# Changing a minibinder against a phage gp6-like head-tail connector protein

The target was a phage gp6-like head-tail connector protein from Clostridia.

Target sequence: MLITLEEAKEYLKVEYEDEDTLIQTLIDSSEMLCRDIIRRDILPEDAAVKTAVLYAVGVMFENRGTNEETEKMIPTLKNILSSNREEVF

Starting binder: HSKKEEEAKKQKEKKRLEKEIKILENLLRILERFRDYDVGAESVDERITYVDSMLERLRRELKNL

Co-folded model of the target and the binder:
Amino acid sequence: MLITLEEAKEYLKVEYEDEDTLIQTLIDSSEMLCRDIIRRDILPEDAAVKTAVLYAVGVMFENRGTNEETEKMIPTLKNILSSNREEVF
Amino acid sequence: HSKKEEEAKKQKEKKRLEKEIKILENLLRILERFRDYDVGAESVDERITYVDSMLERLRRELKNL
């Protein structure tokens, strides 16, 4: 696990514990997507990877809700993660 | 007097549950689209199942308010 619940909550500016399970679910899903994109079982402790995970959590949590934002999320992750992708561009 | 405070708390909780349900529905949509591109199918299916069960729980909580 690369991103802690506390780090995500600071990024999202959430102070309450009522959403902890939701936010953890977003973290887990975002880390899974990043692992699949860089094709590694373990996320490296890298600033770009941390940025990508937090970005994805933020997009999903802010509930902007548009298909356009959802569709842009994966391409944006691929751009952020490009330096960590050793096999394929 | 106290009753107005209880109703306000209940309405606030309803609003929170509705927000969380919407966020998880959006997450589910993202996961399903990612699966359609045939990347990481097994881990995506497990995540979808977990998110579905979480949604079912939250919808039940909302109904019970």

Every structure and binding outcome here came from computation, and none was measured.

## Leu27Phe

We began in the binder's first helix with Leu27Phe, where leucine lay against the target's Leu26, Ser29 and Met60. Computed binding went down sharply, and the binder could no longer be placed reliably. The rigid ring was probably too bulky for this site.

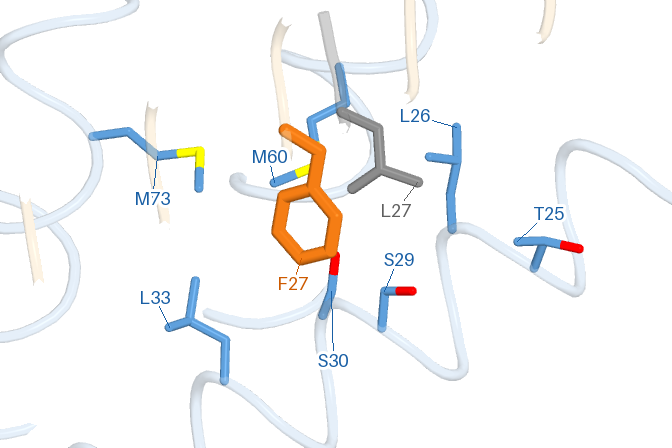
Leu27Phe is shown with the old side chain gray, the new one orange and target residues, including Leu26, Ser29 and Met60, blue. Dashes in these pictures mark polar contacts in a single prediction; the text goes by what most predictions agree on, which may be fewer bonds.

## Glu20Ile + Arg29Tyr + Arg47Glu

Before these changes, Glu20 touched target Leu22 near the like-charged Glu19, Arg29 grazed target Gly65, Asn67 and Thr70, and Arg47 rested on target Asp28, Ser29 and Met32. The trio underperformed the starting design in silico.

Ile20 kept the Leu22 contact, while Tyr29 and Glu47 hydrogen-bonded to target Glu71 and Ser29, respectively. Placing an acid near target Asp28 may have outweighed those bonds, though no change was isolated.

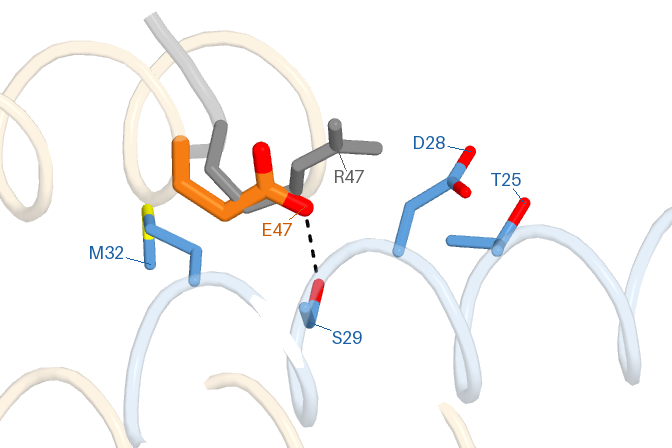
Arg47Glu is shown with target Asp28, Ser29 and Met32.

## Leu27Ala + Phe34Leu

This step shortened both Leu27, beside target Met60, and Phe34, which covered target Leu33, Asp36, Ile37 and Ile74. The pair was predicted to destabilize the complex severely, and no dependable arrangement emerged. Smaller side chains presumably left hydrophobic surface unfilled at one or both sites.

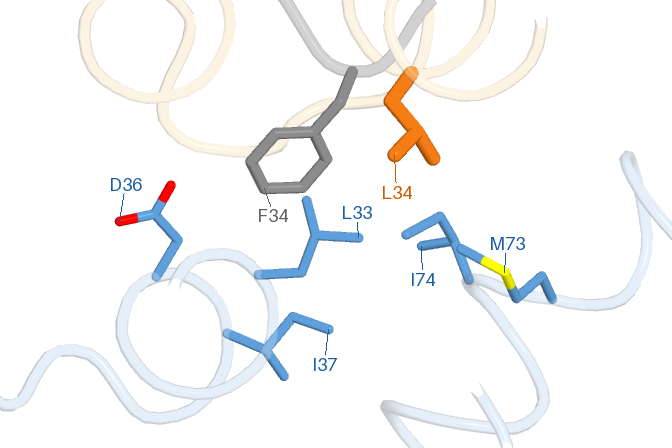
Phe34Leu appears among target Leu33, Asp36, Ile37 and Ile74.

## Arg16Lys + Arg29His

Next came two peripheral positions: Arg16 brushed target Asp18, and Arg29 skimmed target Gly65, Asn67 and Thr70. Computed binding hardly moved, so the starting design remained the current lead. Lys16 settled against Asp18 and His29 against Thr70, while binder Ile23 lost target Asn63. These shifts at the rim apparently amounted to little.

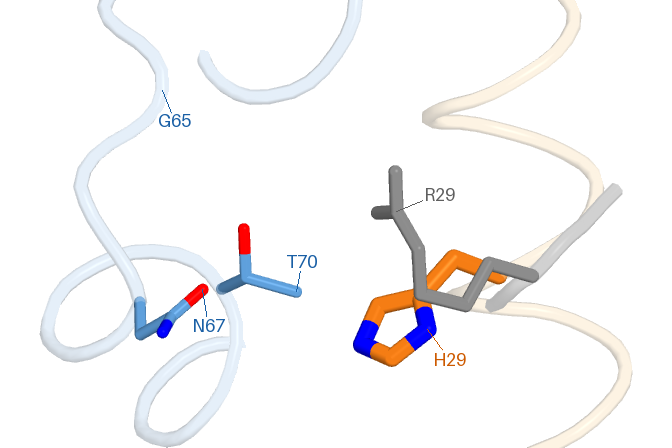
Arg29His is drawn with target Gly65, Asn67 and Thr70.

## Lys19His + Leu24Tyr

Here Lys19 only just reached target Glu19 and Phe61, and Leu24 leaned on target Leu22. Replacing both was computed to be roughly neutral, and neither change was kept.

His19 hydrogen-bonded to Glu19 and met Phe61, while Tyr24 extended to target Thr25. Binder Met54 lost its own contact with Thr25, so gains and losses may have cancelled.

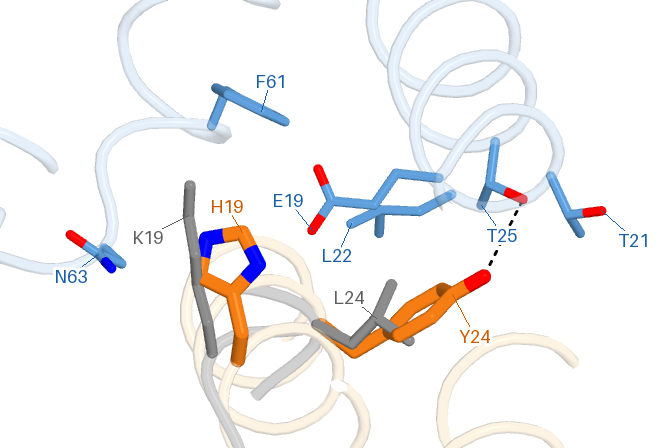
Lys19His + Leu24Tyr is shown with target Glu19, Leu22, Thr25 and Phe61.

## Glu20Met + Leu27Trp + Ser43Asp

This step altered Glu20 beside target Leu22, Leu27 beside target Leu26, Ser29 and Met60, and Ser43, which lightly touched target Met32 and Asp36. The combination was computed to be highly unfavorable and gave no trustworthy structure. Given the earlier phenylalanine, crowding at position 27 seemed likely, though Asp43 could also have repelled Asp36.

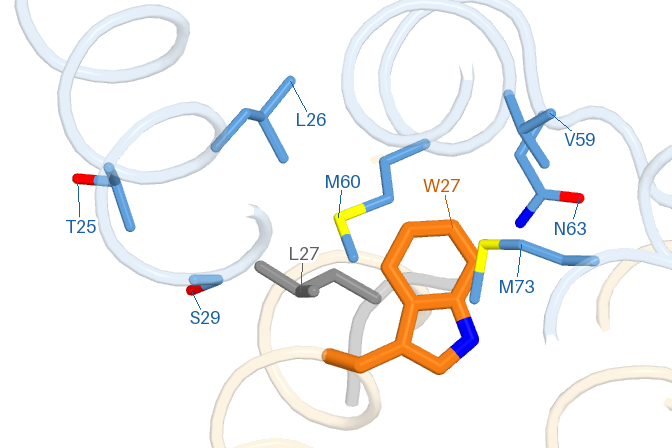
Leu27Trp appears with target Leu26, Ser29, Met60 and Met73.

## Ile23Phe + Leu27Trp

Aromatic rings then replaced Leu27 and, one helical turn away, Ile23, which nestled among target Leu22, Leu26, Phe61 and Asn63. In silico, the variant greatly underperformed the current lead. Its placement was too uncertain to reveal contacts, but the larger side chains plausibly held the helix off the target.

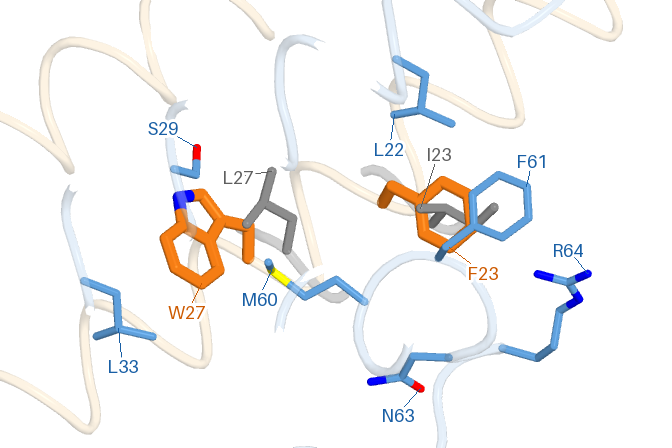
Ile23Phe + Leu27Trp is drawn with target Leu22, Ser29, Met60 and Phe61.

## Met54Phe

On the binder's second helix, Met54 touched target Thr21 and Thr25. Changing it to phenylalanine was predicted to stabilize the complex, and this became the current lead. Phe54 retained both threonine contacts and added target Leu22. The broad ring probably extended the hydrophobic cluster that binder Ile23 and Leu24 formed around that leucine.

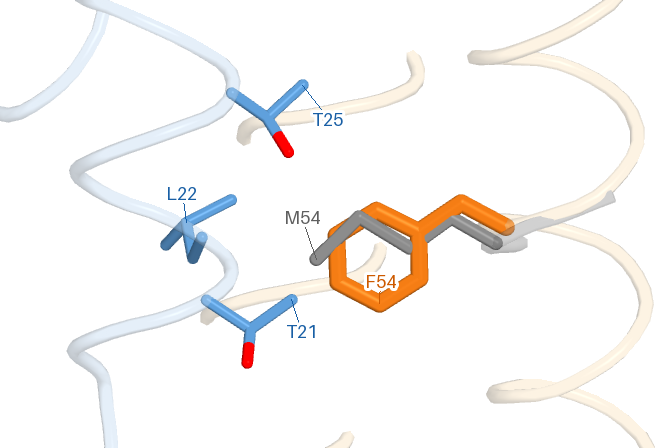
Met54Phe is shown with target Thr21, Leu22 and Thr25.

## Asp38Asn + Arg47Ala

Asp38, in the binder's loop, sat near the like charge of target Asp36, while Arg47 lay across target Asp28, Ser29 and Met32. Changing both left computed binding about level, and the current lead stood.

Asn38 grazed target Lys78, and Ala47 still reached Ser29 and Met32. Either the long arginine contributed little, or relief of repulsion offset its loss.

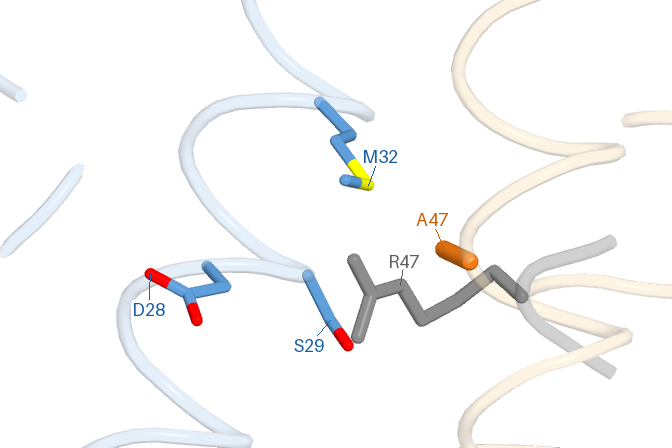
Arg47Ala appears beside target Asp28, Ser29 and Met32.

## Lys19Arg + Leu24Glu

In the current lead, Lys19 formed a salt bridge with target Glu19, and Leu24 touched target Leu22. With both changed, computed binding went down steeply, leaving no reliable model of the complex. Glutamate was the likelier cause, since it put a charge into a hydrophobic cluster, whereas arginine preserved an existing charge.

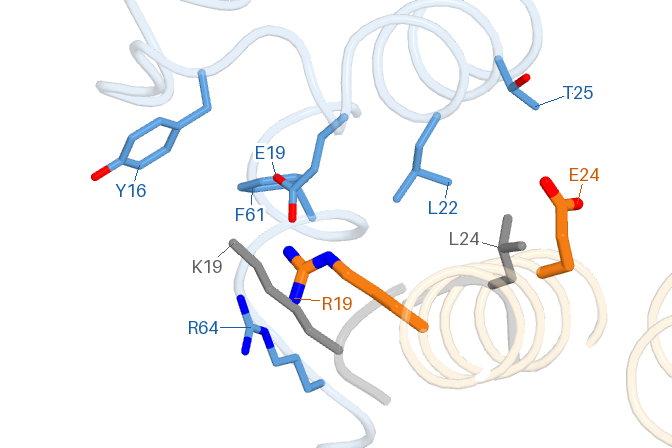
Lys19Arg + Leu24Glu is shown with target Glu19, Leu22 and Phe61.

## Lys19Arg + Val51Ala

The same change beside target Glu19 was now paired with shortening Val51, which skimmed target Thr25 and Ser29. The variant roughly matched the current lead in silico and was not retained.

Arg19 kept the salt bridge and met target Phe61, while Ala51 made no lasting contact. This tolerance of arginine pointed to Leu24Glu as the previous step's problem.

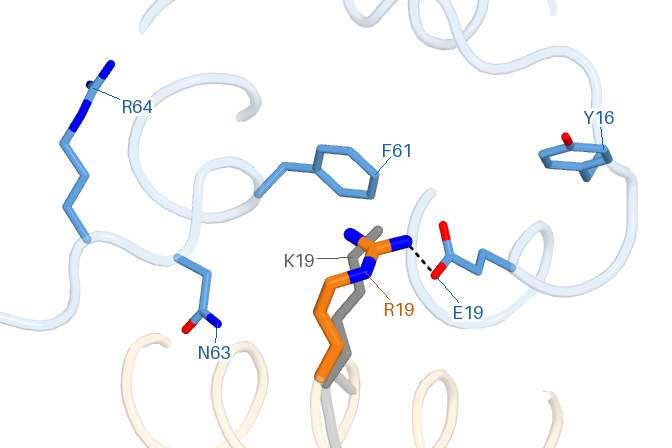
Lys19Arg is drawn with target Glu19, Phe61 and Arg64.

## Asp38Glu + Ala41Ser

Back in the loop, Asp38 still faced target Asp36, and Ala41 had no consistent partner. The two changes were computed to be favorable, and both entered the current lead.

Glu38 formed a salt bridge with target Lys78, and Ser41 hydrogen-bonded to Asp36, including through the backbone. The longer acid apparently traded repulsion for attraction, although either change could have supplied the gain.

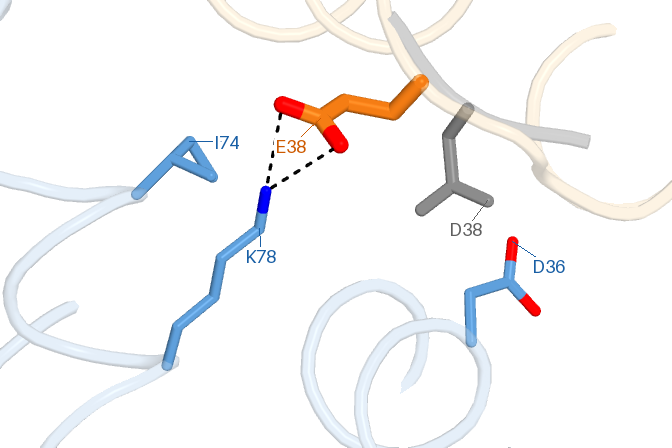
Asp38Glu appears with target Asp36, Ile74 and Lys78.

## Leu24Phe

This step enlarged Leu24, which rested on target Leu22. The change was predicted to destabilize the complex strongly. Phe24 touched target Leu22 and Thr25, but binder Arg16 and Glu20 lost target Asp18 and Leu22, respectively. Because tyrosine had been tolerated here in a different background, ring size alone was no explanation. Competition with the newer Phe54 for the same patch was one possibility.

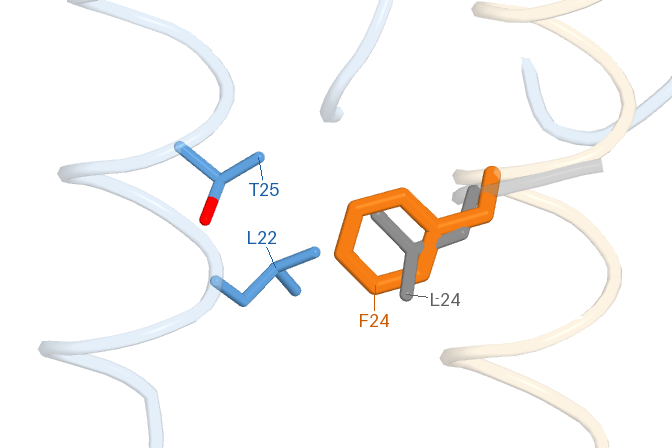
Leu24Phe is shown beside target Leu22 and Thr25.

## Arg47Ile + Phe54Pro

Both changes fell in the second helix, where Arg47 contacted target Asp28, Ser29 and Met32, and Phe54 covered target Thr21, Leu22 and Thr25. Computed binding went down by a wide margin.

Ile47 met target Ser29, Met32 and Leu33, but Pro54 scarcely reached Thr25, and binder Leu27 and Phe34 lost contacts too. Besides removing the aromatic ring, proline probably distorted the helix.

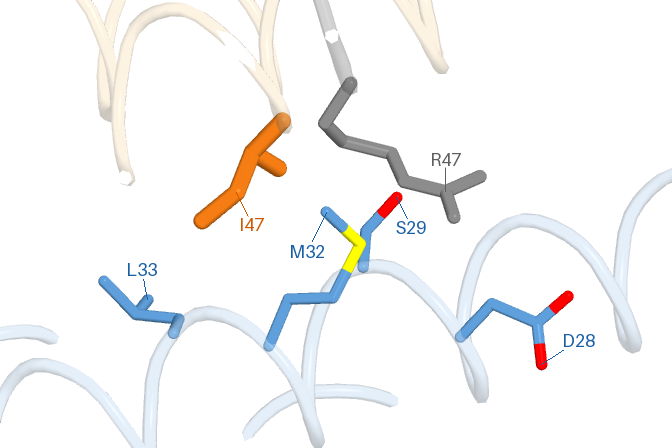
Arg47Ile is drawn with target Ser29, Met32 and Leu33.

## Glu38Asn + Phe54Met

Here the changes replaced Glu38, the partner of target Lys78, and Phe54, which lay on target Thr21, Leu22 and Thr25. The result underperformed the current lead in silico. Asn38 lacked the salt bridge, Met54 missed Leu22, and binder Ser41 lost its backbone hydrogen bond to target Asp36. Undoing these recently gained interactions likely explained the decline.

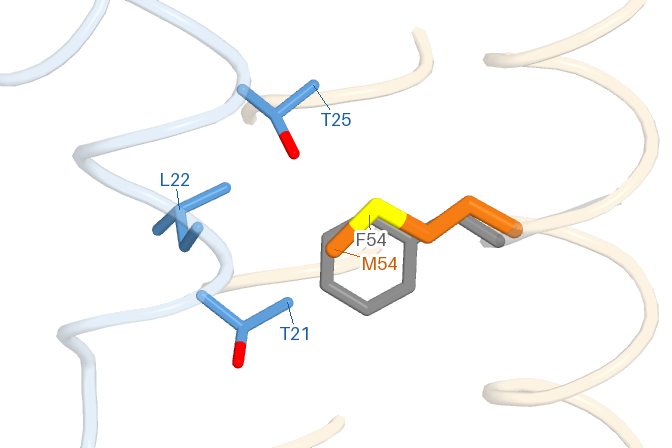
Phe54Met appears with target Thr21, Leu22 and Thr25.

## Lys19Arg + Gly40Ala + Ser43Ala

Going into this step, Lys19 paired with target Glu19, Gly40 brushed target Asp36, and Ser43 touched target Met32. Computed binding went up, and all three changes were carried forward.

Arg19 kept the salt bridge, hydrogen-bonded to the backbone of target Phe61, and lay against both Phe61 and the like-charged target Arg64. The alanines kept their predecessors' contacts. Since arginine had brought no gain alongside Val51Ala, they may have helped by steadying the loop and second helix.

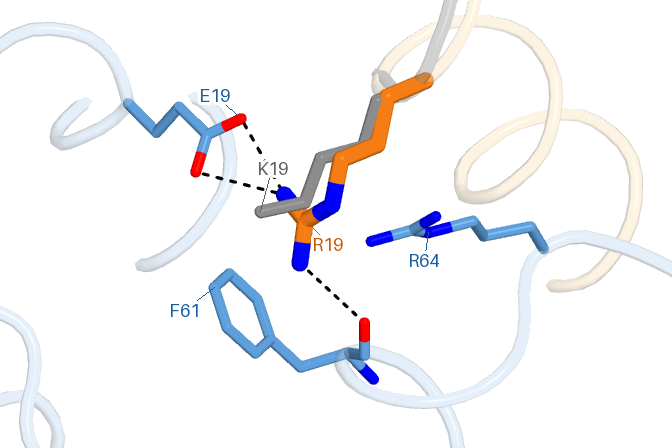
Lys19Arg is shown among target Glu19, Phe61 and Arg64.

## Leu27Trp + Ala40Tyr

Leu27 now touched target Ser29 and Met60, and Ala40 grazed target Asp36. Enlarging both was computed to be very unfavorable.

Trp27 added target Leu26, Ser30, Leu33 and Met73, plus a hydrogen bond to Ser29, while Tyr40 stayed marginal. The richer contacts did not explain the drop, but strain from an oversized ring would fit the earlier aromatic changes at position 27.

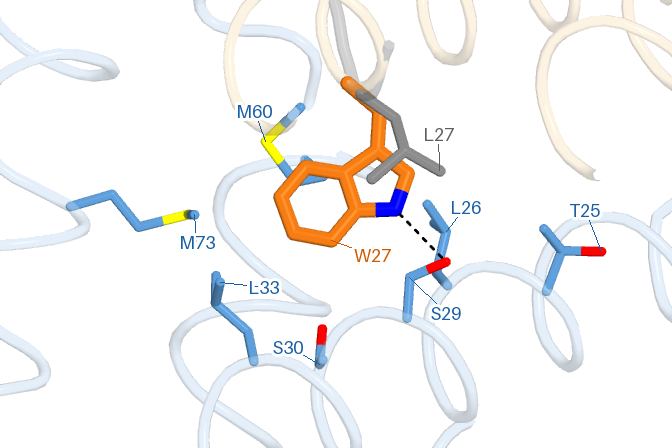
Leu27Trp is drawn with target Leu26, Ser29, Leu33, Met60 and Met73.

## Phe34Asn

Asparagine replaced Phe34, which spanned target Leu33, Asp36, Ile37 and Ile74. This single change was predicted to destabilize the complex greatly. Asn34 retained only Leu33, and binder Ser41 lost its hydrogen bonds to Asp36. The ring had probably both covered a hydrophobic patch and positioned the neighboring loop.

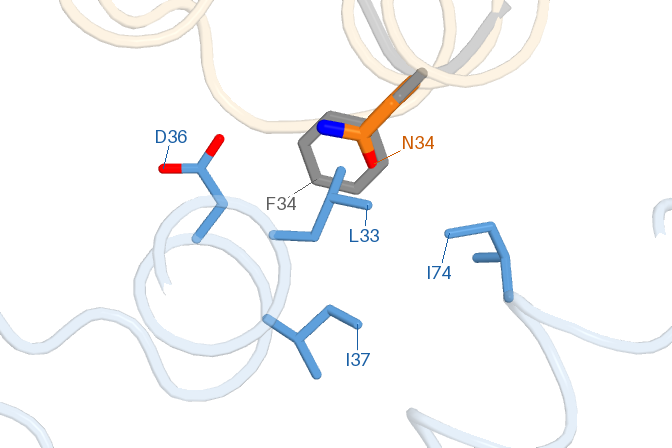
Phe34Asn appears with target Leu33, Asp36, Ile37 and Ile74.

## The design and its interface

The best design carried Lys19Arg + Asp38Glu + Gly40Ala + Ala41Ser + Ser43Ala + Met54Phe and far outperformed the starting binder in silico.

Final binder: HSKKEEEAKKQKEKKRLEREIKILENLLRILERFRDYEVASEAVDERITYVDSFLERLRRELKNL

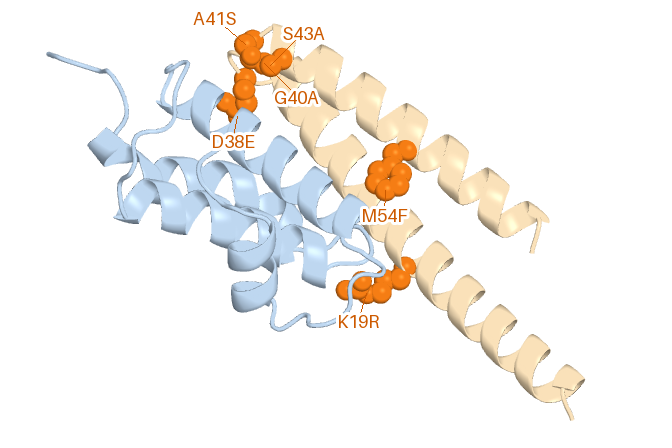
The whole final complex is shown with the target pale blue, the binder pale orange and side chains that differ from the start as orange spheres.

## What the predictions favored

The predictions favored a closely fitted hydrophobic face built from binder Ile23, Leu24, Leu27, Ile30 and Phe34. Leucine suited position 27, against target Ser29 and Met60, where every variant with a larger or smaller residue fared much worse. Phenylalanine suited position 34, over target Leu33, Ile37 and Ile74, and position 54, where it joined Ile23 and Leu24 around target Leu22.

Around that core, the favored design offered polar partners with enough reach: Arg19 for target Glu19 and the Phe61 backbone, Glu38 for target Lys78, and Ser41 for target Asp36. These, like the alanines at 40 and 43, arrived in combinations, so their individual worth remained uncertain.

The computed outcomes argued against aromatic rings at 27, a smaller or polar residue at 34, and phenylalanine at 24 alongside Phe54. Less directly, they also warned against an acid at 24 and proline within the second helix. Extra contacts alone did not raise predicted binding, which appeared to depend on matching each site's size and chemistry.